# Tuning an antibody Fv against a biotinyl-binding domain

The target is the biotinyl-binding domain of pyruvate carboxylase subunit B from Methanothermobacter thermautotrophicus. The site is a turn bearing a methionine and a lysine, together with the strands and loops around it.

Target sequence: PEPVDVEGAVKSTMQGMVVKLKVSEGDQVNAGDVVAVVEAMKMENDIQTPHGGVVEKIYTAEGEKVETGDIIMVIK

Starting Fv: VH: QVQLQQSGPRLVRPSQTLSLTCAISGDSVSISNYLVNWIRQSPSRGLEWLGYTYYKSSWKNDYAVSVKSRITVNPDTSRNQFTLQLNSVTPEDTALYYCARIDVLEFKEYWGQGTLVTVSS VL: QSALTQPASVSGSPGQSITISCTGTSSNDLSRLYVSWYQQHPDKAPKVLLYYDDSRASGVSSRFSGSKSGNTASLTISGLQAEDQADYHCSSYTSSTPEVFGGGTKLTVL

All structures and binding effects here come from a prediction model, and none was measured in a laboratory.

Binder residues carry H: or L: for the heavy or light chain, and target residues have no prefix. Numbering is sequential along each chain rather than by an antibody scheme. The turn holds Met41 and Lys42, flanked by Glu39, Ala40, Met43, Glu44 and Asn45, with Gln15, Met17 and Lys65 alongside. Each mutant is made from and compared with the baseline, the best design so far.

## CDR-L2 and CDR-H3 around the turn

H:Asp103→Trp + L:Asp54→Glu versus the starting baseline: the predicted advantage goes to the baseline. There, H:Asp103 in CDR-H3 only grazes Met41, while L:Asp54 in CDR-L2 forms a salt bridge with Lys65. The mutant cannot be placed reliably on the target, so contacts cannot show which mutation is responsible.

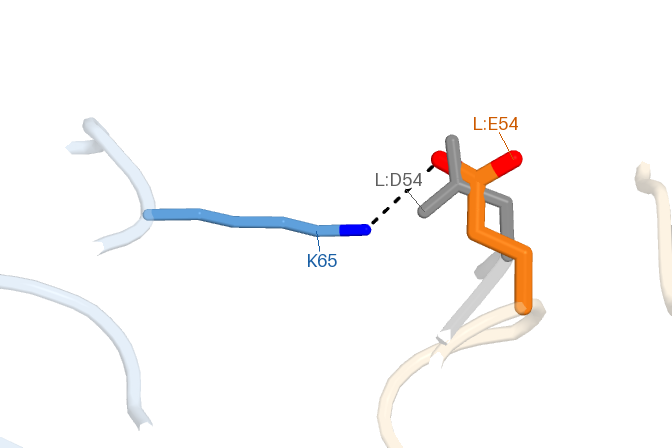
L:Asp54→Glu beside Lys65, with the old side chain in gray, the new one in orange and the target in blue. Dashes in these pictures mark polar contacts in a single prediction; the text goes by what most predictions agree on, which may be fewer bonds.

Applied to the baseline, H:Ser32→Asn + L:Tyr52→Ala is predicted to be roughly neutral, and is not kept. Either residue at H:32 in CDR-H1 just brushes Met43. L:Tyr52 in CDR-L2 lies against Gly16, Met17 and Lys65 and hydrogen-bonds to the backbone of Glu39 and Met41, whereas alanine retains only the main-chain bond to Lys65. The tyrosine may contribute less than its contacts suggest, or changes elsewhere may compensate.

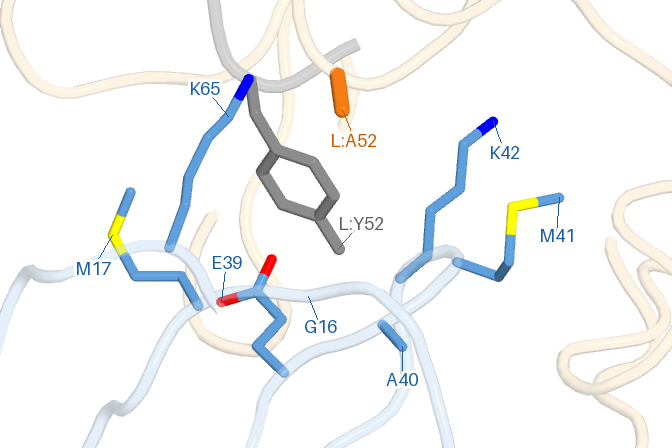
L:Tyr52→Ala with Gly16, Met17, Glu39, Met41 and Lys65.

Should H:Val104→Gln + H:Phe107→Pro be made, recognition of the target is expected to improve. Both sit in CDR-H3. Glutamine keeps valine's packing against Ala40 and Met43, gives up Met41, and is long and polar enough to hydrogen-bond to Asn45. Proline stays on Met41 without phenylalanine's reach to Gln15. This comparison cannot divide the credit, and the pair enters the baseline together.

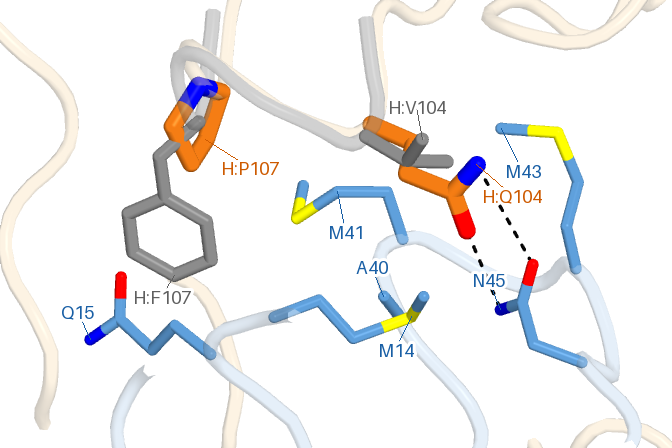
H:Val104→Gln + H:Phe107→Pro with Gln15, Ala40, Met41, Met43 and Asn45.

With H:Gln104→Met, the binder is predicted to bind less strongly. Methionine is similar in length and rests against Ala40, Met43 and Asn45, but the hydrogen bond to Asn45 is gone. That suggests the amide matters beyond filling space, and glutamine stays.

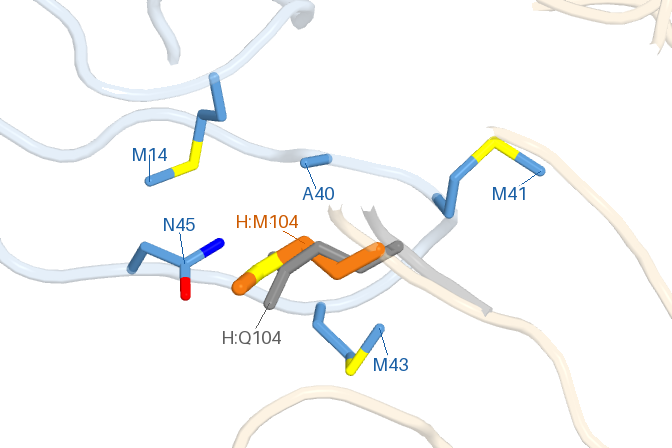
H:Gln104→Met among Ala40, Met43 and Asn45.

## The CDR1 loops and their neighbours

For L:Tyr34→Leu, the computed call is better. This CDR-L1 tyrosine leans on Met17, and leucine keeps that contact while also meeting Lys65. Nearby, L:Tyr52 regains contact with Gly16 and L:Ser55 forms a hydrogen bond to Gln15. A smaller aliphatic side chain may let the light chain settle more comfortably. Leucine is carried forward.

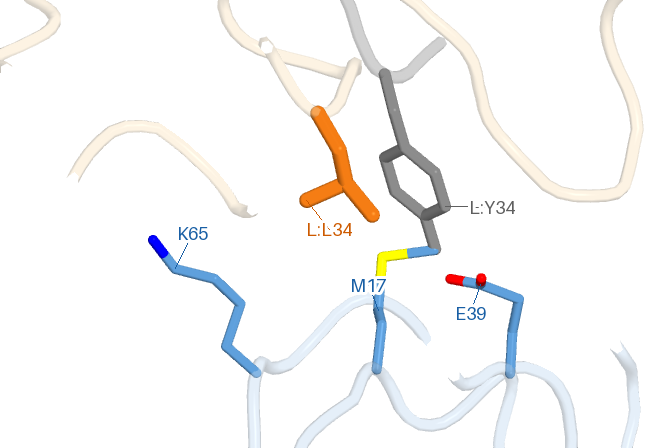
L:Tyr34→Leu with Met17, Glu39 and Lys65.

H:Asn33→Phe leaves the modelled hold on the target looser than the baseline's. Both side chains at this CDR-H1 position only skim Met43, so the ring finds little to bury itself against. H:Gln104 loses Ala40, but polar contacts appear elsewhere, and the contacts give no clear explanation. Asparagine stays.

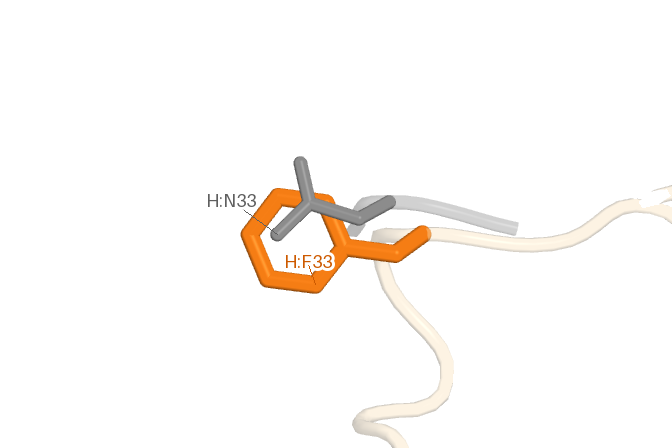
H:Asn33→Phe, with no target residue close enough to draw.

L:Tyr93→Asn versus the baseline: the baseline has the predicted advantage. The CDR-L3 tyrosine lies against Lys42, whose long hydrocarbon stem suits an aromatic neighbour. Asparagine loses this contact and hardly reaches Met17 and Glu39, while L:Tyr51 comes off Met41. Poorer packing around the turn is the likely cost.

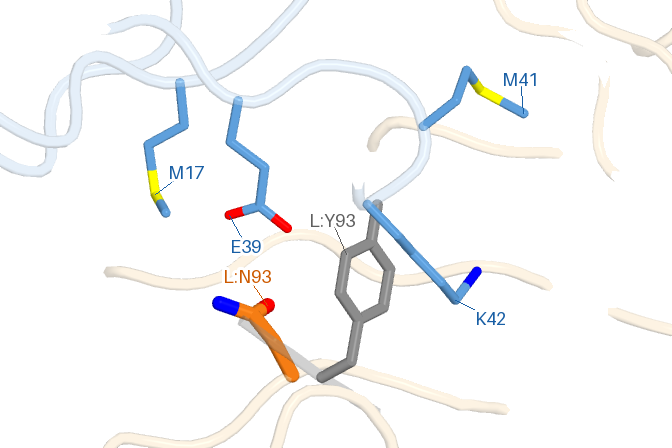
L:Tyr93→Asn with Met17, Glu39, Met41 and Lys42.

Applied to the baseline, H:Gln104→Ile + L:Leu34→Arg strongly disfavors predicted binding. Isoleucine touches Met14, Ala40, Met41 and Met43, but cannot make glutamine's hydrogen bonds to Asn45 and the Ala40 backbone. Arginine keeps Met17 and trades the Lys65 contact for a salt bridge with Glu39. These gains apparently fail to cover the losses, though neither mutation is tested alone. Both are dropped.

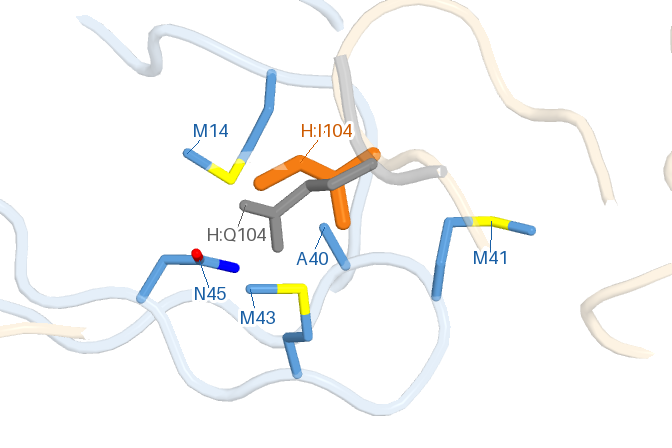
H:Gln104→Ile with Met14, Ala40, Met41, Met43 and Asn45.

Should H:Asn33→Trp + H:Pro107→Glu be made, recognition is expected to deteriorate. Tryptophan remains at the fringe of Met43, and glutamate contacts Met41 as proline does. Elsewhere, the salt bridge from L:Asp53 to Lys65 disappears. A carboxylate may be a poor partner for methionine, but the tryptophan could also be responsible. The baseline stands.

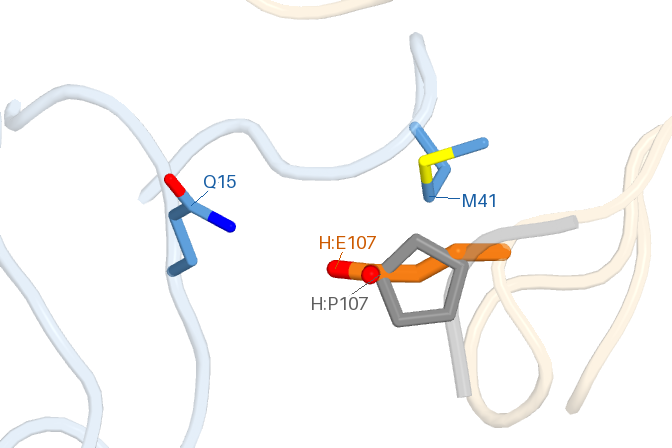
H:Pro107→Glu beside Gln15 and Met41.

## Facing Asn45, Lys42 and Met17

If the binder carries H:Lys56→Phe, it is predicted to bind much less strongly. The CDR-H2 lysine donates a hydrogen bond to Asn45, while phenylalanine has no side-chain donor and sits against the acidic Asp46. L:Tyr93 also loses Lys42. As at H:104, the inference is that Asn45 favors polar partners, and lysine is retained.

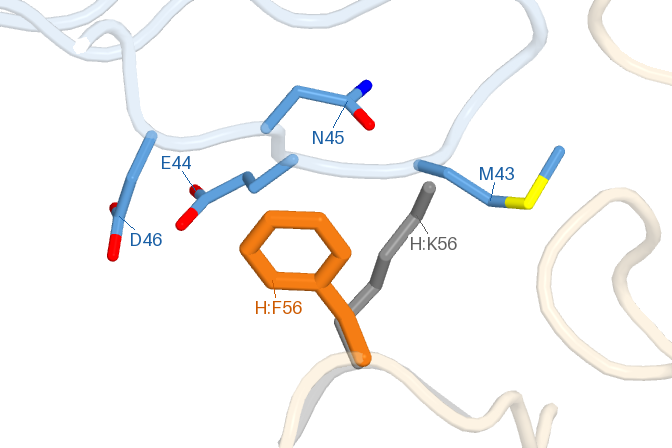
H:Lys56→Phe with Met43, Glu44, Asn45 and Asp46.

For L:Glu99→Gly, the computed call is far worse. This CDR-L3 glutamate forms a salt bridge with Lys42, and glycine makes no lasting contact with the target. H:Ile102 also lets go of Lys42, and H:Gln104 of Ala40. The charge pair probably helps seat the turn between the two chains.

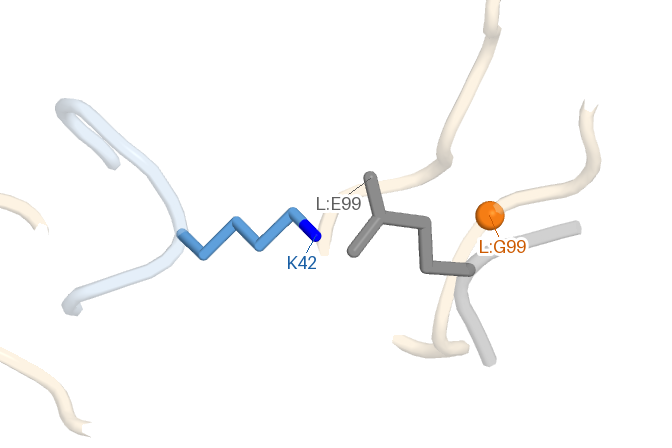
L:Glu99→Gly beside Lys42.

L:Glu99→Trp leaves the modelled hold far looser than the baseline's. Tryptophan does pack against Lys42, but cannot replace the salt bridge. Since both a tiny and a bulky neutral residue fare badly, the negative charge looks like the important property. Glutamate stays.

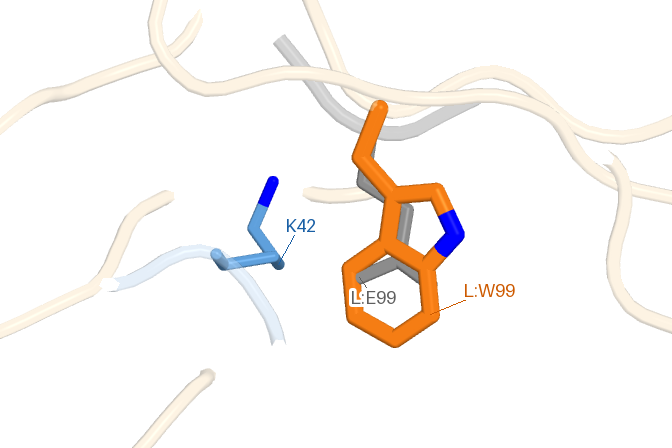
L:Glu99→Trp beside Lys42.

L:Thr94→Asp versus the baseline: about a tie in predicted binding. Threonine in CDR-L3 touches Met17, while aspartate has no stable partner on the target. Other contacts shift both ways, with H:Leu105 gaining Met14 and H:Ile102 losing Lys42. The threonine contact seems dispensable, but the mutation brings no clear gain and is not adopted.

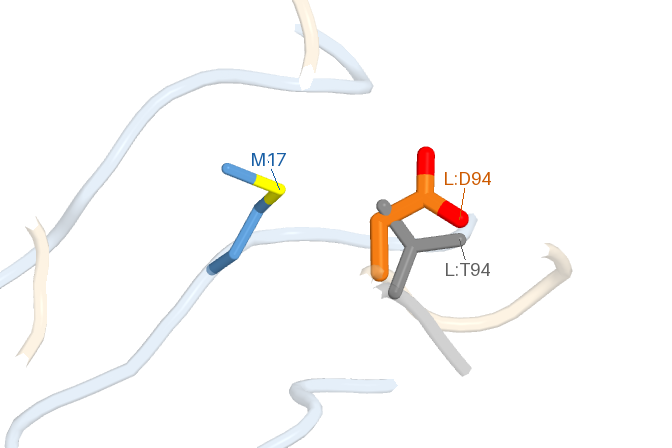
L:Thr94→Asp beside Met17.

## The walls around Met41 and Lys42

Applied to the baseline, H:Tyr34→Pro + L:Tyr93→Gln is predicted to disfavor binding sharply. H:Tyr34 has only a glancing contact with Met43, whereas L:Tyr93 supports Lys42. No trustworthy bound arrangement emerges for the mutant. Proline might distort CDR-H1, and losing the L:93 ring might hurt again, but these remain guesses. Neither is kept.

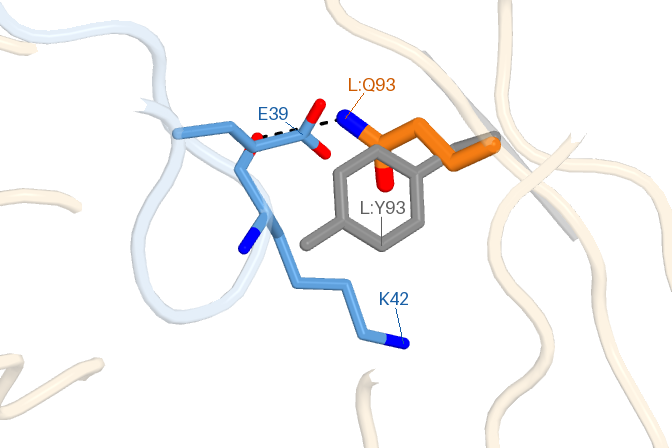
L:Tyr93→Gln with Glu39 and Lys42, the old binder laid onto the new pose.

Should H:Pro107→Phe be made, recognition is expected to worsen. Restoring the starting residue keeps Met41 and recovers Gln15, but L:Tyr52 loses its Gly16 packing and its hydrogen bonds with Gln15 and Lys65. The larger ring may disturb how CDR-L2 sits. This reversion isolates a benefit of proline in the current baseline, so proline remains.

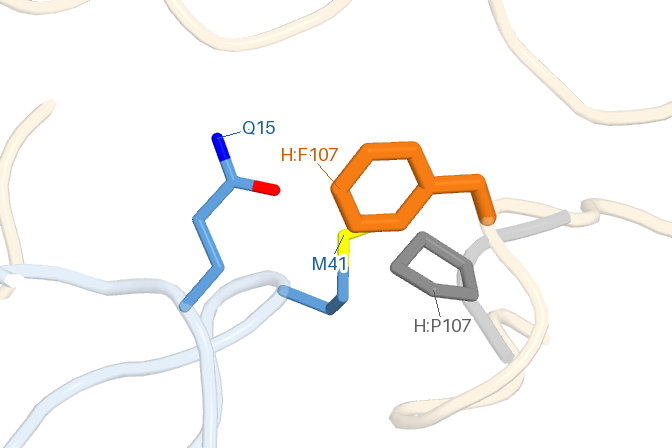
H:Pro107→Phe beside Gln15 and Met41.

With H:Gln104→Gly + L:Glu99→Trp, the binder is predicted to bind far less strongly. The pair removes the side chains that engage Ala40, Met43 and Asn45 and neutralize Lys42. The mutant's placement is too uncertain to read new contacts. L:Glu99→Trp is very damaging alone, so glycine's share is unknown, and the baseline stands.

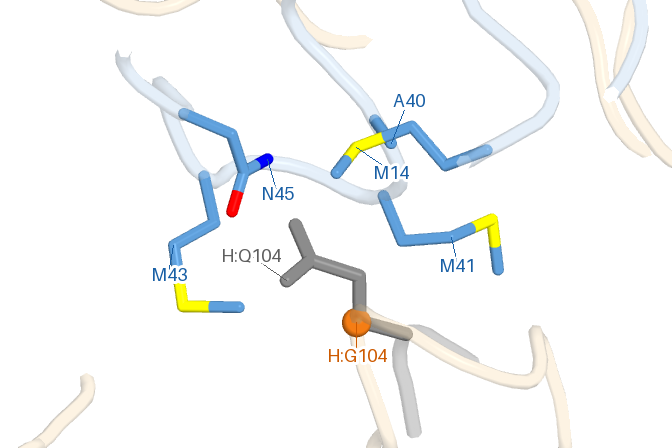
H:Gln104→Gly with Ala40, Met41, Met43 and Asn45.

For H:Ile102→Tyr + L:Tyr52→Phe, the computed call is better. Tyrosine in CDR-H3 keeps isoleucine's contacts with Met41 and Lys42, and H:Tyr52 of the heavy chain now meets Lys42 too. On the light chain, phenylalanine lies against Gln15, Gly16 and Lys65, without the former hydrogen bonds or Met41 contact. A more aromatic enclosure for Lys42 may help, but neither mutation is isolated. Both join the baseline.

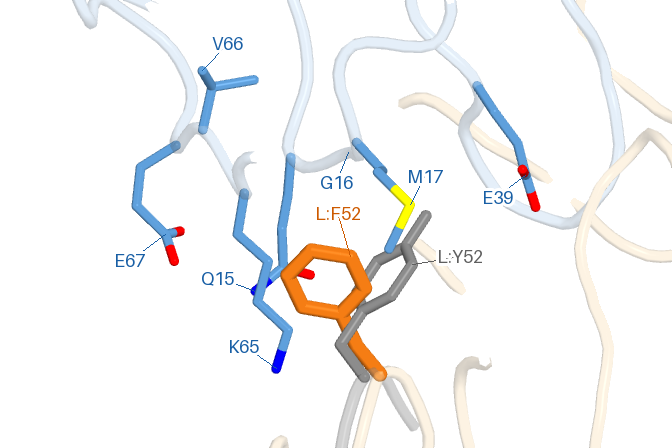
L:Tyr52→Phe with Gln15, Gly16, Met17, Glu39 and Lys65.

## The light-chain edge near Gln15 and Glu39

L:Tyr51→Leu leaves the modelled hold looser. This framework tyrosine only brushes Gln15 and Met41, while leucine packs directly against Met41. However, H:Gln104 and H:Pro107 lose Met41, and H:Tyr52 loses Lys42. The local gain may come at the expense of the heavy chain's fit, and tyrosine stays.

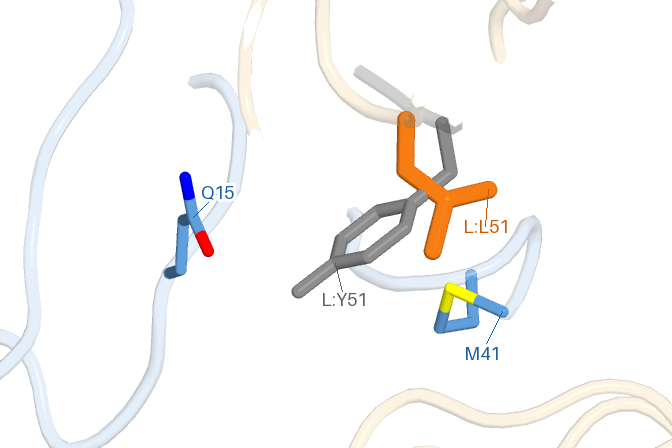
L:Tyr51→Leu beside Gln15 and Met41.

L:Leu34→Asp + L:Ser95→Tyr versus the baseline: the prediction is roughly a tie. Aspartate exchanges Met17 packing for a salt bridge with Lys65, but sits near the like charge of Glu39. In CDR-L3, tyrosine replaces serine's hydrogen bonds to Glu39 and Glu44 with packing against Met17, Val19 and Glu39. Gains and losses plausibly cancel, and the baseline is unchanged.

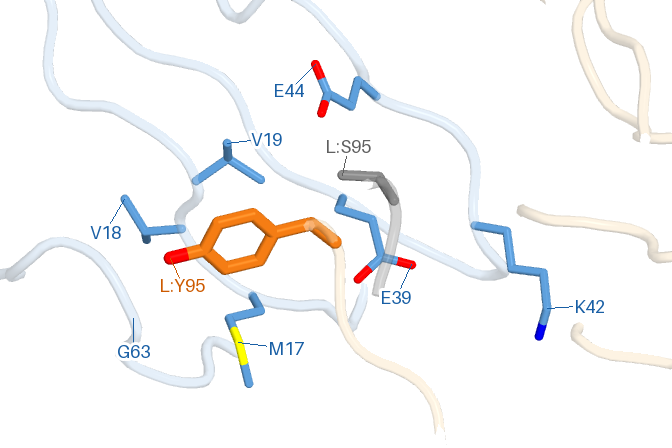
L:Ser95→Tyr with Met17, Val19, Glu39 and Glu44.

## The interface as a whole

The best design carries H:Ile102→Tyr + H:Val104→Gln + H:Phe107→Pro + L:Tyr34→Leu + L:Tyr52→Phe. It is predicted to bind far better than the start, with moderate confidence in the modelled interface.

Final Fv: VH: QVQLQQSGPRLVRPSQTLSLTCAISGDSVSISNYLVNWIRQSPSRGLEWLGYTYYKSSWKNDYAVSVKSRITVNPDTSRNQFTLQLNSVTPEDTALYYCARYDQLEPKEYWGQGTLVTVSS VL: QSALTQPASVSGSPGQSITISCTGTSSNDLSRLLVSWYQQHPDKAPKVLLYFDDSRASGVSSRFSGSKSGNTASLTISGLQAEDQADYHCSSYTSSTPEVFGGGTKLTVL

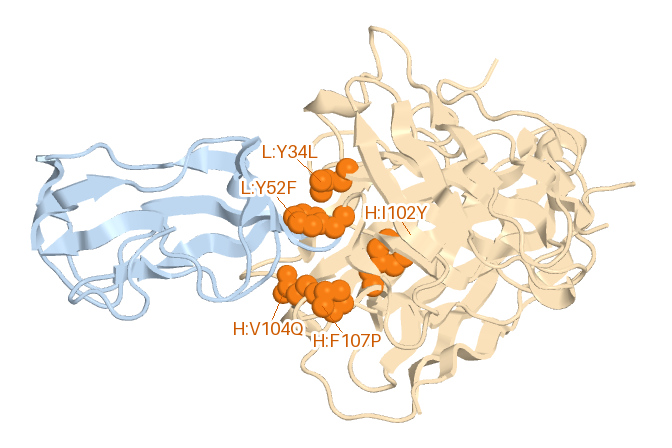
The final complex, with the target in pale blue, the binder in pale orange and side chains that differ from the start as orange spheres.

The predictions favor a binder that gives Lys42 both a negative charge, from L:Glu99, and walls for its stem, from L:Tyr93, H:Tyr52, H:Tyr102 and H:Leu35. They favor hydrogen-bonding side chains toward Asn45, supplied by H:Lys56 and H:Gln104. Against the methionines, compact nonpolar residues do well: proline beats phenylalanine at H:107 by Met41, and leucine beats tyrosine at L:34 by Met17. The hydroxyl at L:52 appears dispensable, although it is only removed in paired mutations.

The predictions argue against removing the charge at L:99, replacing the polar partners of Asn45 with hydrophobic ones, or shrinking the tyrosines at L:93 and L:51. Large rings at the peripheral H:33 show no benefit either. Judge any added contact by what the rest of the interface gives up for it.